# Designing a minibinder against a Pantoea YgdI/YgdR family lipoprotein

The target was a YgdI/YgdR family lipoprotein from Pantoea.

Target sequence: MMKKMLILMSLLTSGLLLAGCTNDHILHTRDGHTLVVEGKPQVDEDTGLITYKDIYGHEQQINRDQIKDISSVGN

Starting binder sequence: HHHHEEEESEEEKLMNKIMAKILKIHIKIAIPAFIKTFKKILKVAKAAKKSEEPDESKIVYIIRNTIILIAQFINIIASIKFLKELEA

Predicted structure:
Amino acid sequence: MMKKMLILMSLLTSGLLLAGCTNDHILHTRDGHTLVVEGKPQVDEDTGLITYKDIYGHEQQINRDQIKDISSVGN
Amino acid sequence: HHHHEEEESEEEKLMNKIMAKILKIHIKIAIPAFIKTFKKILKVAKAAKKSEEPDESKIVYIIRNTIILIAQFINIIASIKFLKELEA
Repeated sequence: MMKKMLILMSLLTSGLLLAGCTNDHILHTRDGHTLVVEGKPQVDEDTGLITYKDIYGHEQQINRDQIKDISSVGN
Repeated sequence: HHHHEEEESEEEKLMNKIMAKILKIHIKIAIPAFIKTFKKILKVAKAAKKSEEPDESKIVYIIRNTIILIAQFINIIASIKFLKELEA
């Protein structure tokens, strides 16, 4: 009884953790580079900068004028 | 101790049915999540192939998600095996 419940909880917990809920994005720069970013980039209309999180979790900034297109990795 | 000899037998059968139902829902959710991870790897791999200047971050992203993909596959297989035990 208890062993079966522990197995169930382990499968549910590990499955949930593995699923993840982030929608990552790709930034296409005007000079032909592509950047993988975690989550949704934020545009600051006051400064004209896009703030994004790289795959290492570090916050980065890029000038909006340098970005040609943004596409979703997970859809 | 937790012994109710006859109640435990009937309670165990009911609990197995409940656990199996939950596990079926889990499998139905886990399969699309596995497919999503696979699609993420493919899309980033295509972006890496198109880039004139390969970026180490794309390689790291692919490796990290491949590990997740393998773990997701194992989770699904283990879940199916456990479901068969609950319904046996």

All structures and effects on binding described here were computed rather than measured, and may be mistaken.

## Along the target's strands and helix

Design 1 introduced K43->L and A47->M into the binder's first helix and was predicted to be neutral. L43 kept contact with target V73 but lost the lysine's hydrogen bond to the backbone of target S72, while M47 reached target I26 and T34. Gain and loss may have cancelled. The starting sequence remained the parent, the best design so far and the basis for the next comparison.

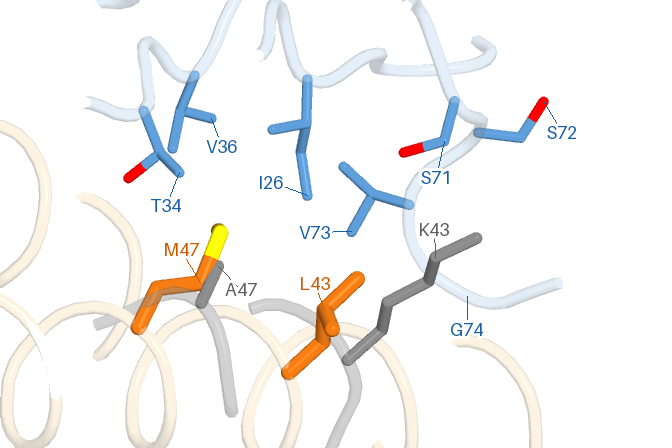
K43->L and A47->M near target I26, T34, S72 and V73, with old side chains gray, new ones orange and target residues blue. The close-ups each come from a single predicted structure, whose polar contacts are dashed; the text follows the consensus of the predictions, so the two can differ.

Design 2, with I22->L and A71->L, was predicted to bind about as well as the parent. Binder I22 had rested against target L12, whereas leucine only grazed target L8 and L12. Binder L71 met target L18, just as alanine had. Neither mutation was kept.

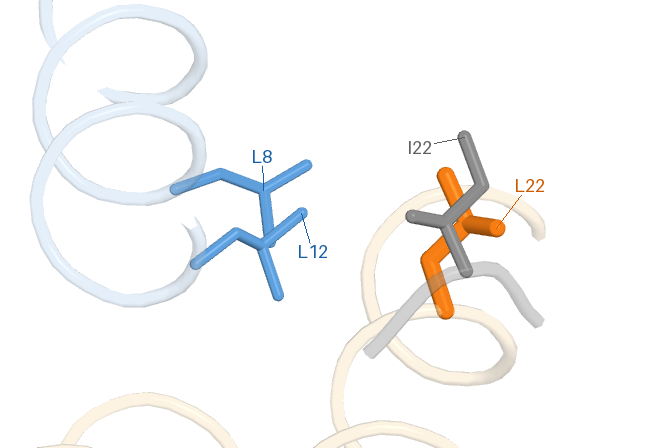
I22->L beside target L8 and L12.

In design 3, K40->I and Y61->L were predicted to destabilize the complex. Both original residues engaged target D24, K40 through a salt bridge and Y61 through a hydrogen bond. Aliphatic side chains can supply neither, which may explain the result, but the mutant could not be placed reliably on the target.

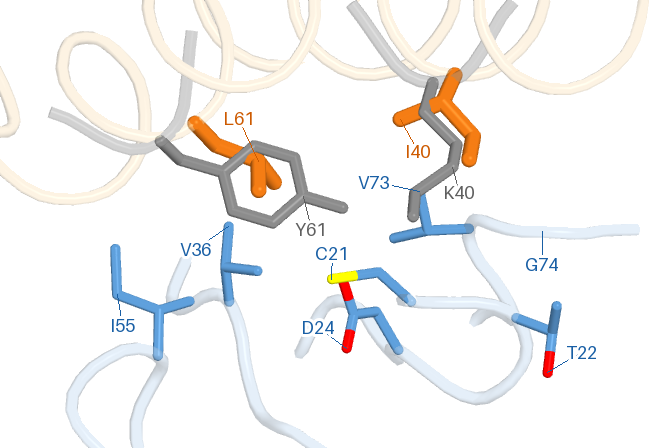
K40->I and Y61->L with target D24, V36, I55 and V73.

Design 4 combined S51->T and A71->I and was expected to leave affinity essentially unchanged. In the binder's loop, T51 only brushed target G32, H33 and T34. Binder I71 lay against target L18, again suggesting that extra bulk at this position offered little over alanine.

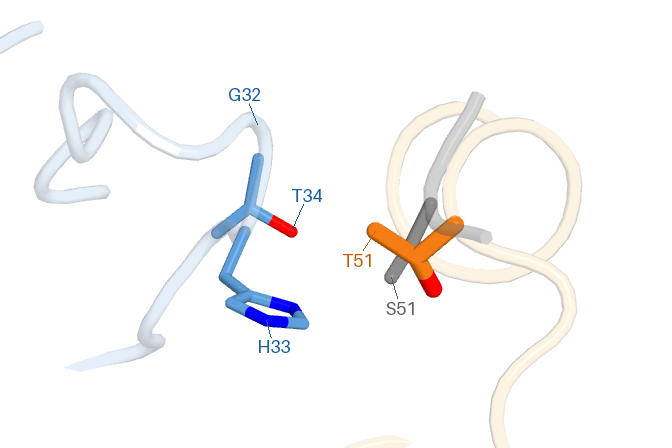
S51->T alongside target G32, H33 and T34.

## The target's loops and neighboring helix

R64->H and A71->G, in design 5, were predicted to be neutral. Binder R64 had formed a salt bridge with target E38 and a hydrogen bond to the backbone of target I55. Histidine made no lasting contact, and G71 scarcely reached target L18. The lost interactions therefore appeared dispensable, perhaps because water competes well for polar groups and alanine buries little surface.

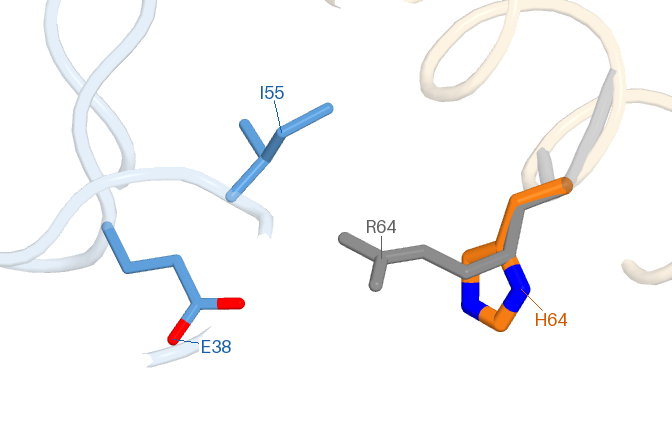
R64->H opposite target E38 and I55.

Design 6 carried K40->Y and V60->I and was predicted to bind more weakly. No dependable model of the complex emerged. Tyrosine removed the charge that had paired with target D24, while isoleucine enlarged a side chain facing target I55 and Y56. The first change was chemically more drastic, but either could have contributed.

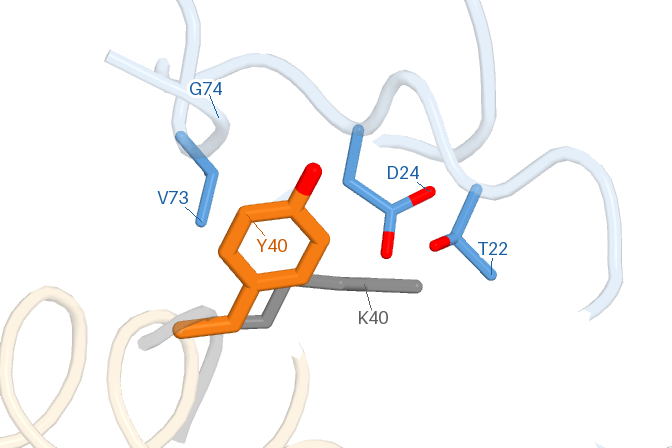
K40->Y near target T22, D24 and V73.

For design 7, V60->R and A78->S were expected to have little effect on affinity. Arginine touched target I55 and Y56 as valine had, plausibly through the nonpolar stem of its side chain. Serine, like the alanine before it, made only marginal contact with target L11.

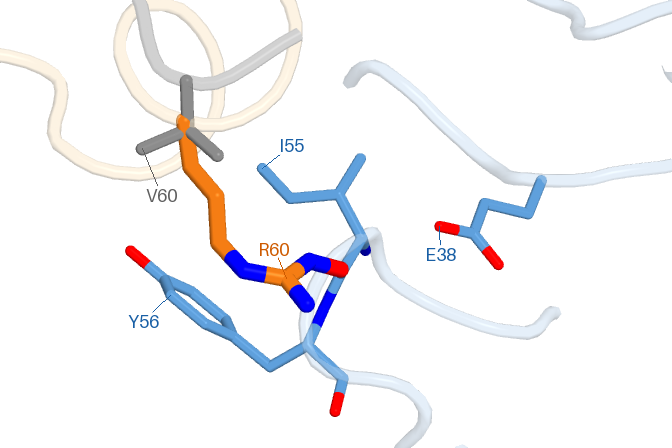
V60->R with target E38, I55 and Y56.

The pairing of K40->M with R64->D in design 8 was predicted to be deleterious. It removed the positive partners of target D24 and E38, and the bound arrangement became uncertain. Because histidine had been tolerated at binder position 64, the loss of K40 or repulsion between the new aspartate and target E38 seemed a likelier cause than the loss of arginine.

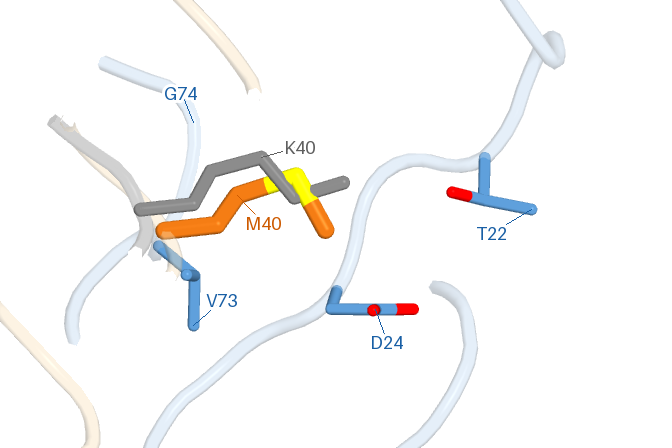
K40->M beside target T22, D24 and V73.

Design 9, containing E53->G and N75->I, was predicted to bind worse. Glycine gave up the hydrogen bond to target H33. Isoleucine lay against target S14, G15 and L18 but could not reproduce the asparagine's hydrogen bonds to target S14 and the L11 backbone. The added nonpolar contact apparently did not repay these losses.

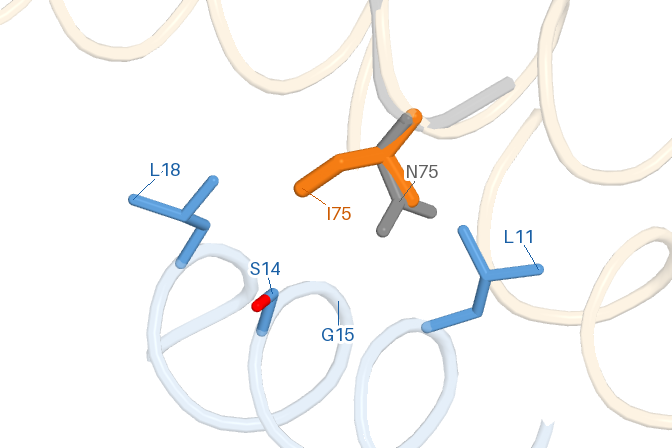
N75->I against target L11, S14, G15 and L18.

In design 10, D55->E and R64->P were expected to reduce affinity. Binder D55 had only skimmed target T34, whereas R64 reached target E38 and I55. The new contacts could not be established. Proline lacks the amide hydrogen needed within a helix, so distortion of the binder's second helix was a reasonable inference.

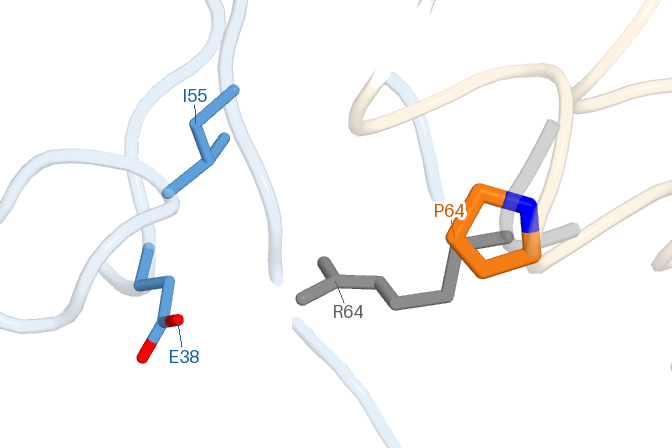
R64->P near target E38 and I55.

With V44->A and Y61->F, design 11 was predicted to bind more weakly, and its position on the target was unresolved. Alanine shortened a side chain that had met target V36 and V73, and phenylalanine lacked the hydroxyl that had bonded to target D24. Either loss could have mattered. The starting sequence was still the parent.

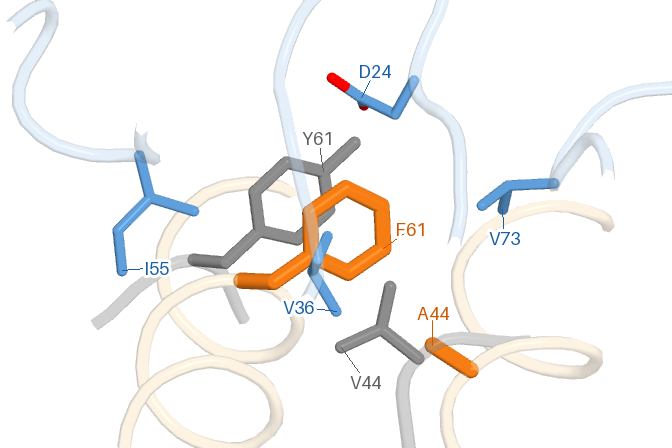
V44->A and Y61->F among target D24, V36, I55 and V73.

## The target's helix and the strands around T34

Design 12 placed F82->M and L86->M near the binder's carboxyl terminus and was predicted to be neutral. M82 covered target K4, I7, L8 and L11, as phenylalanine had, and M86 made fuller contact with target K4. An aromatic ring thus seemed unnecessary on this mostly hydrophobic surface.

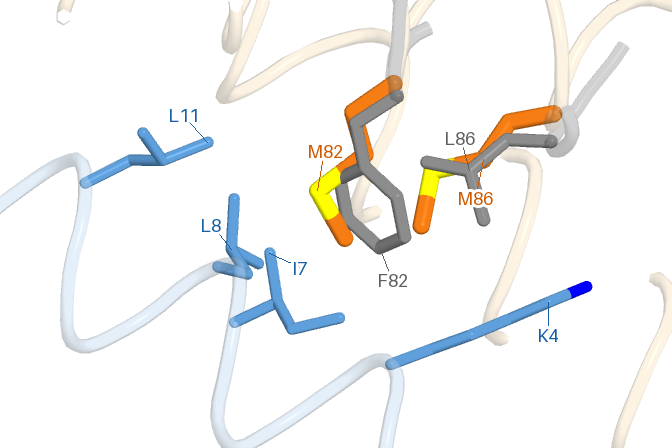
F82->M and L86->M along target K4, I7, L8 and L11.

Design 13 carried A30->Q and K58->A and was predicted to bind more tightly. Where alanine had made no steady contact, Q30 reached target G15 and hydrogen bonded to its backbone, which glycine leaves accessible. A58 surrendered the lysine's hydrogen bonds to target T34.

Elsewhere, binder H26 and S57 gained hydrogen bonds to the backbone at target L11 and V36, respectively, and binder E56 bonded to target Y56. Some contacts lapsed, including the bond from binder Q72 to target L18. Removing the long lysine may have let its neighbors settle against the strand, but neither mutation was tested alone. Both were carried forward in the new parent.

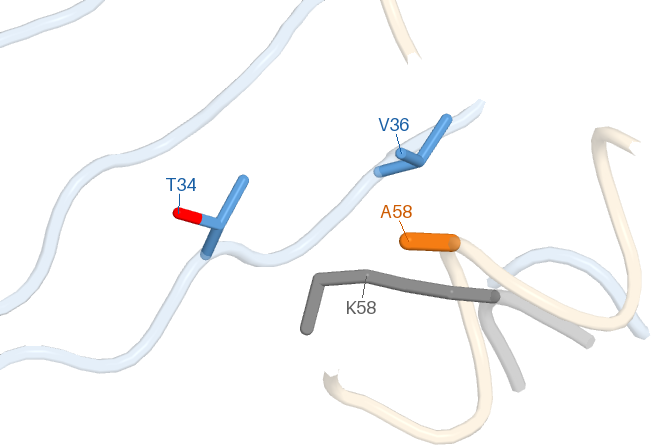
K58->A facing target T34 and V36.

Against this parent, A47->K and E56->D in design 14 were predicted to destabilize the complex. K47 retained contact with target I26 and extended to H28, while the shorter D56 lost the hydrogen bond to target Y56. That loss, or the cost of placing a charge against hydrophobic target I26, could account for the outcome.

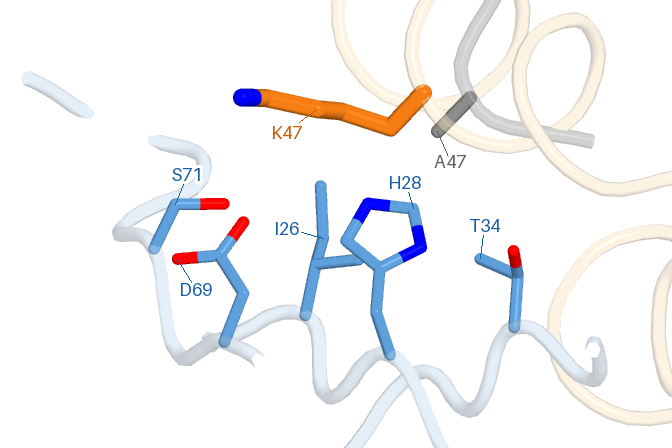
A47->K near target I26, H28 and T34.

E56->N and N75->F, in design 15, were expected to reduce affinity. The bond to target Y56 again disappeared, and F75 replaced the hydrogen bonds to target L11 and S14 with surface contact on those residues and L18. This echoed designs 9 and 14, suggesting that polar groups of suitable reach mattered, although the two positions' contributions were not separated.

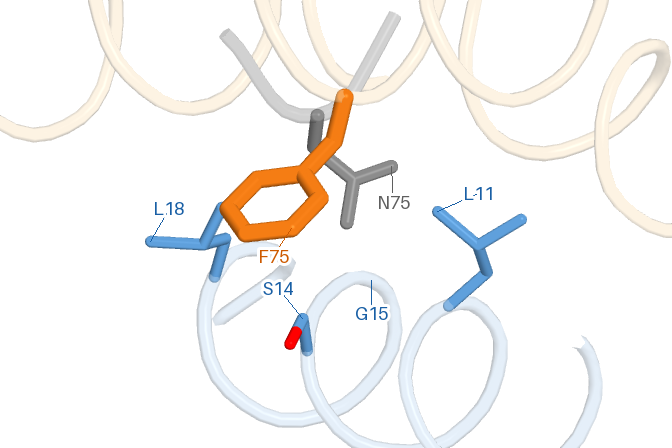
N75->F beside target L11, S14, G15 and L18.

Design 16, with A33->S and L86->I, was predicted to bind much like its parent. Binder residue 33 stayed at the fringe of target A19, and residue 86 lost an already faint contact with target K4. Both sites appeared peripheral, and neither mutation was retained.

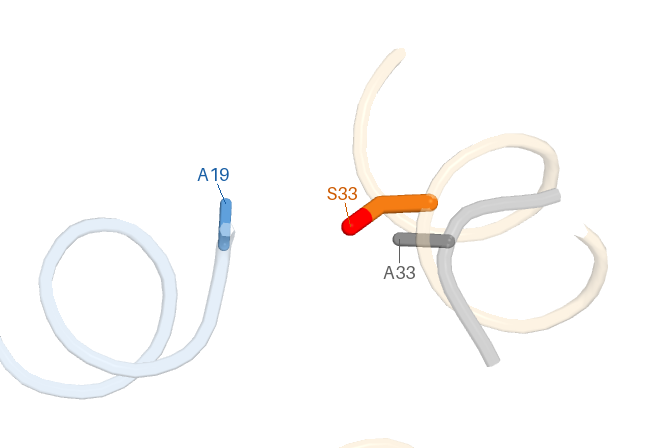
A33->S next to target A19.

## The target's D24 patch and amino terminus, and the binder's loop

In design 17, Y61->A and Q72->A were predicted to be strongly deleterious. Tyrosine had hydrogen bonded to target D24 while lying against V36 and V73, and alanine preserved only the V36 contact. A72 largely lost touch with target L18. Together with designs 3 and 11, this pointed to binder Y61 as an anchor, though it was always changed alongside another residue.

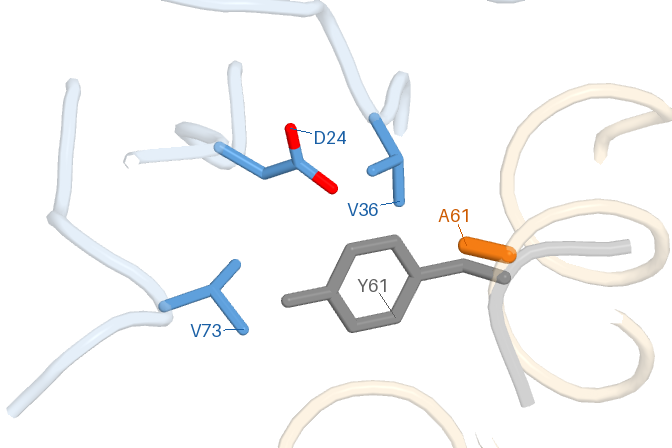
Y61->A with target D24, V36 and V73.

Design 18 introduced E12->F and M19->S, with no appreciable change expected in affinity. F12 settled against target M1, which the parent's glutamate had only brushed. S19 relinquished most of the methionine's contact with target K4, M5 and L8. The effects may have offset each other, or this end of the interface may have contributed little.

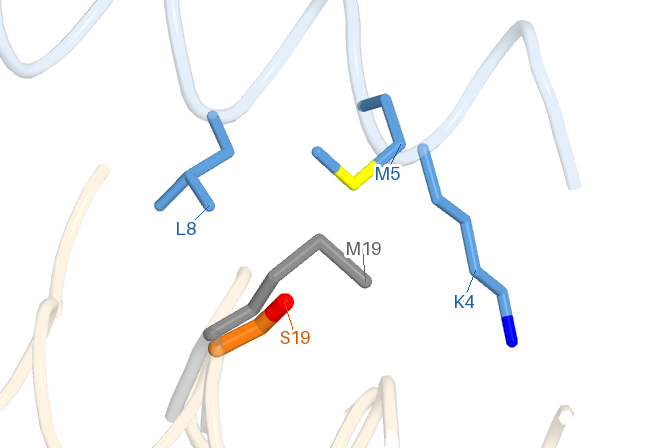
M19->S opposite target K4, M5 and L8.

Design 19 added E53->G and I68->T to design 13 and was predicted to bind far more tightly, becoming the new parent. Contacts at the mutated sites did not explain this: G53 grazed target H33 and T68 met target L18, much as their predecessors had. Nearby, however, binder E52 gained a backbone-to-backbone hydrogen bond with target G32, and binder D55 bonded to target H33.

Glycine's conformational freedom may have let the loop fit the target strand. Yet E53->G had also appeared in the predicted weaker design 9, with a different parent and partner mutation, so it could not be credited alone.

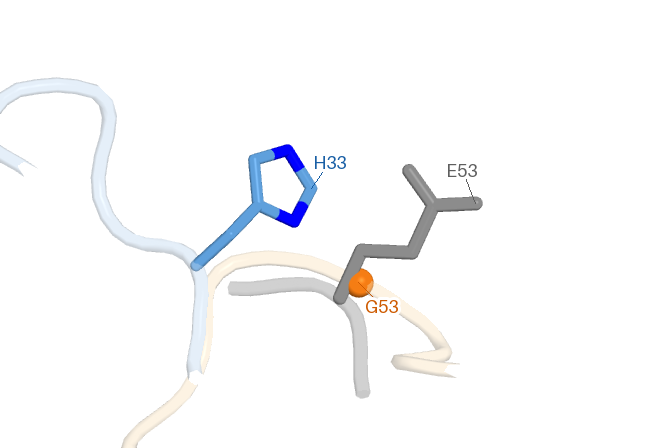
E53->G beside target H33.

## The interface as a whole

The best design overall was design 19, which carried A30->Q, E53->G, K58->A and I68->T. Its interface was modelled with confidence, and it was predicted to bind far better than the starting binder.

Final binder sequence: HHHHEEEESEEEKLMNKIMAKILKIHIKIQIPAFIKTFKKILKVAKAAKKSEGPDESAIVYIIRNTITLIAQFINIIASIKFLKELEA

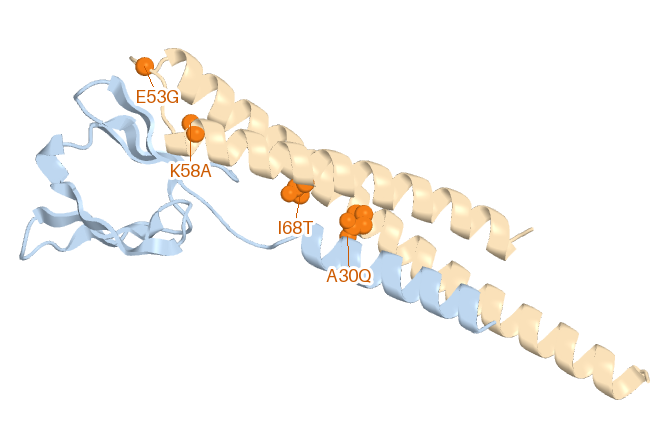
The final complex, with the target pale blue, the binder pale orange and side chains that differ from the start as orange spheres.

Along the target's helix, the predictions favored nonpolar contact supplemented by hydrogen bonds. Binder I22, L23 and F82 covered its leucine-rich surface, with methionine also serving at position 82. Binder H26, Q30, Q72 and N75 offered polar groups to its backbone. Both designs that made position 75 hydrophobic were predicted to bind worse.

Around target D24, V36 and V73, the predictions favored tyrosine at binder position 61, supported by V44 and K40. Every design that replaced one of these was disfavored, though always with a second mutation. K40 no longer formed its salt bridge in the final complex, so that pairing may not fully explain its value.

Along target G32 to V36, the favored binder had a closely fitted loop and helix start, with hydrogen bonds from S51, E52, D55 and S57 and small residues at 53 and 58. Glutamate at binder position 56 had the reach to bond with target Y56. Subject to the same caution about paired mutations, the predictions argued against shortening E56, placing lysine at 47, or putting aspartate or proline at 64, and they gave no reward for extra bulk at 71.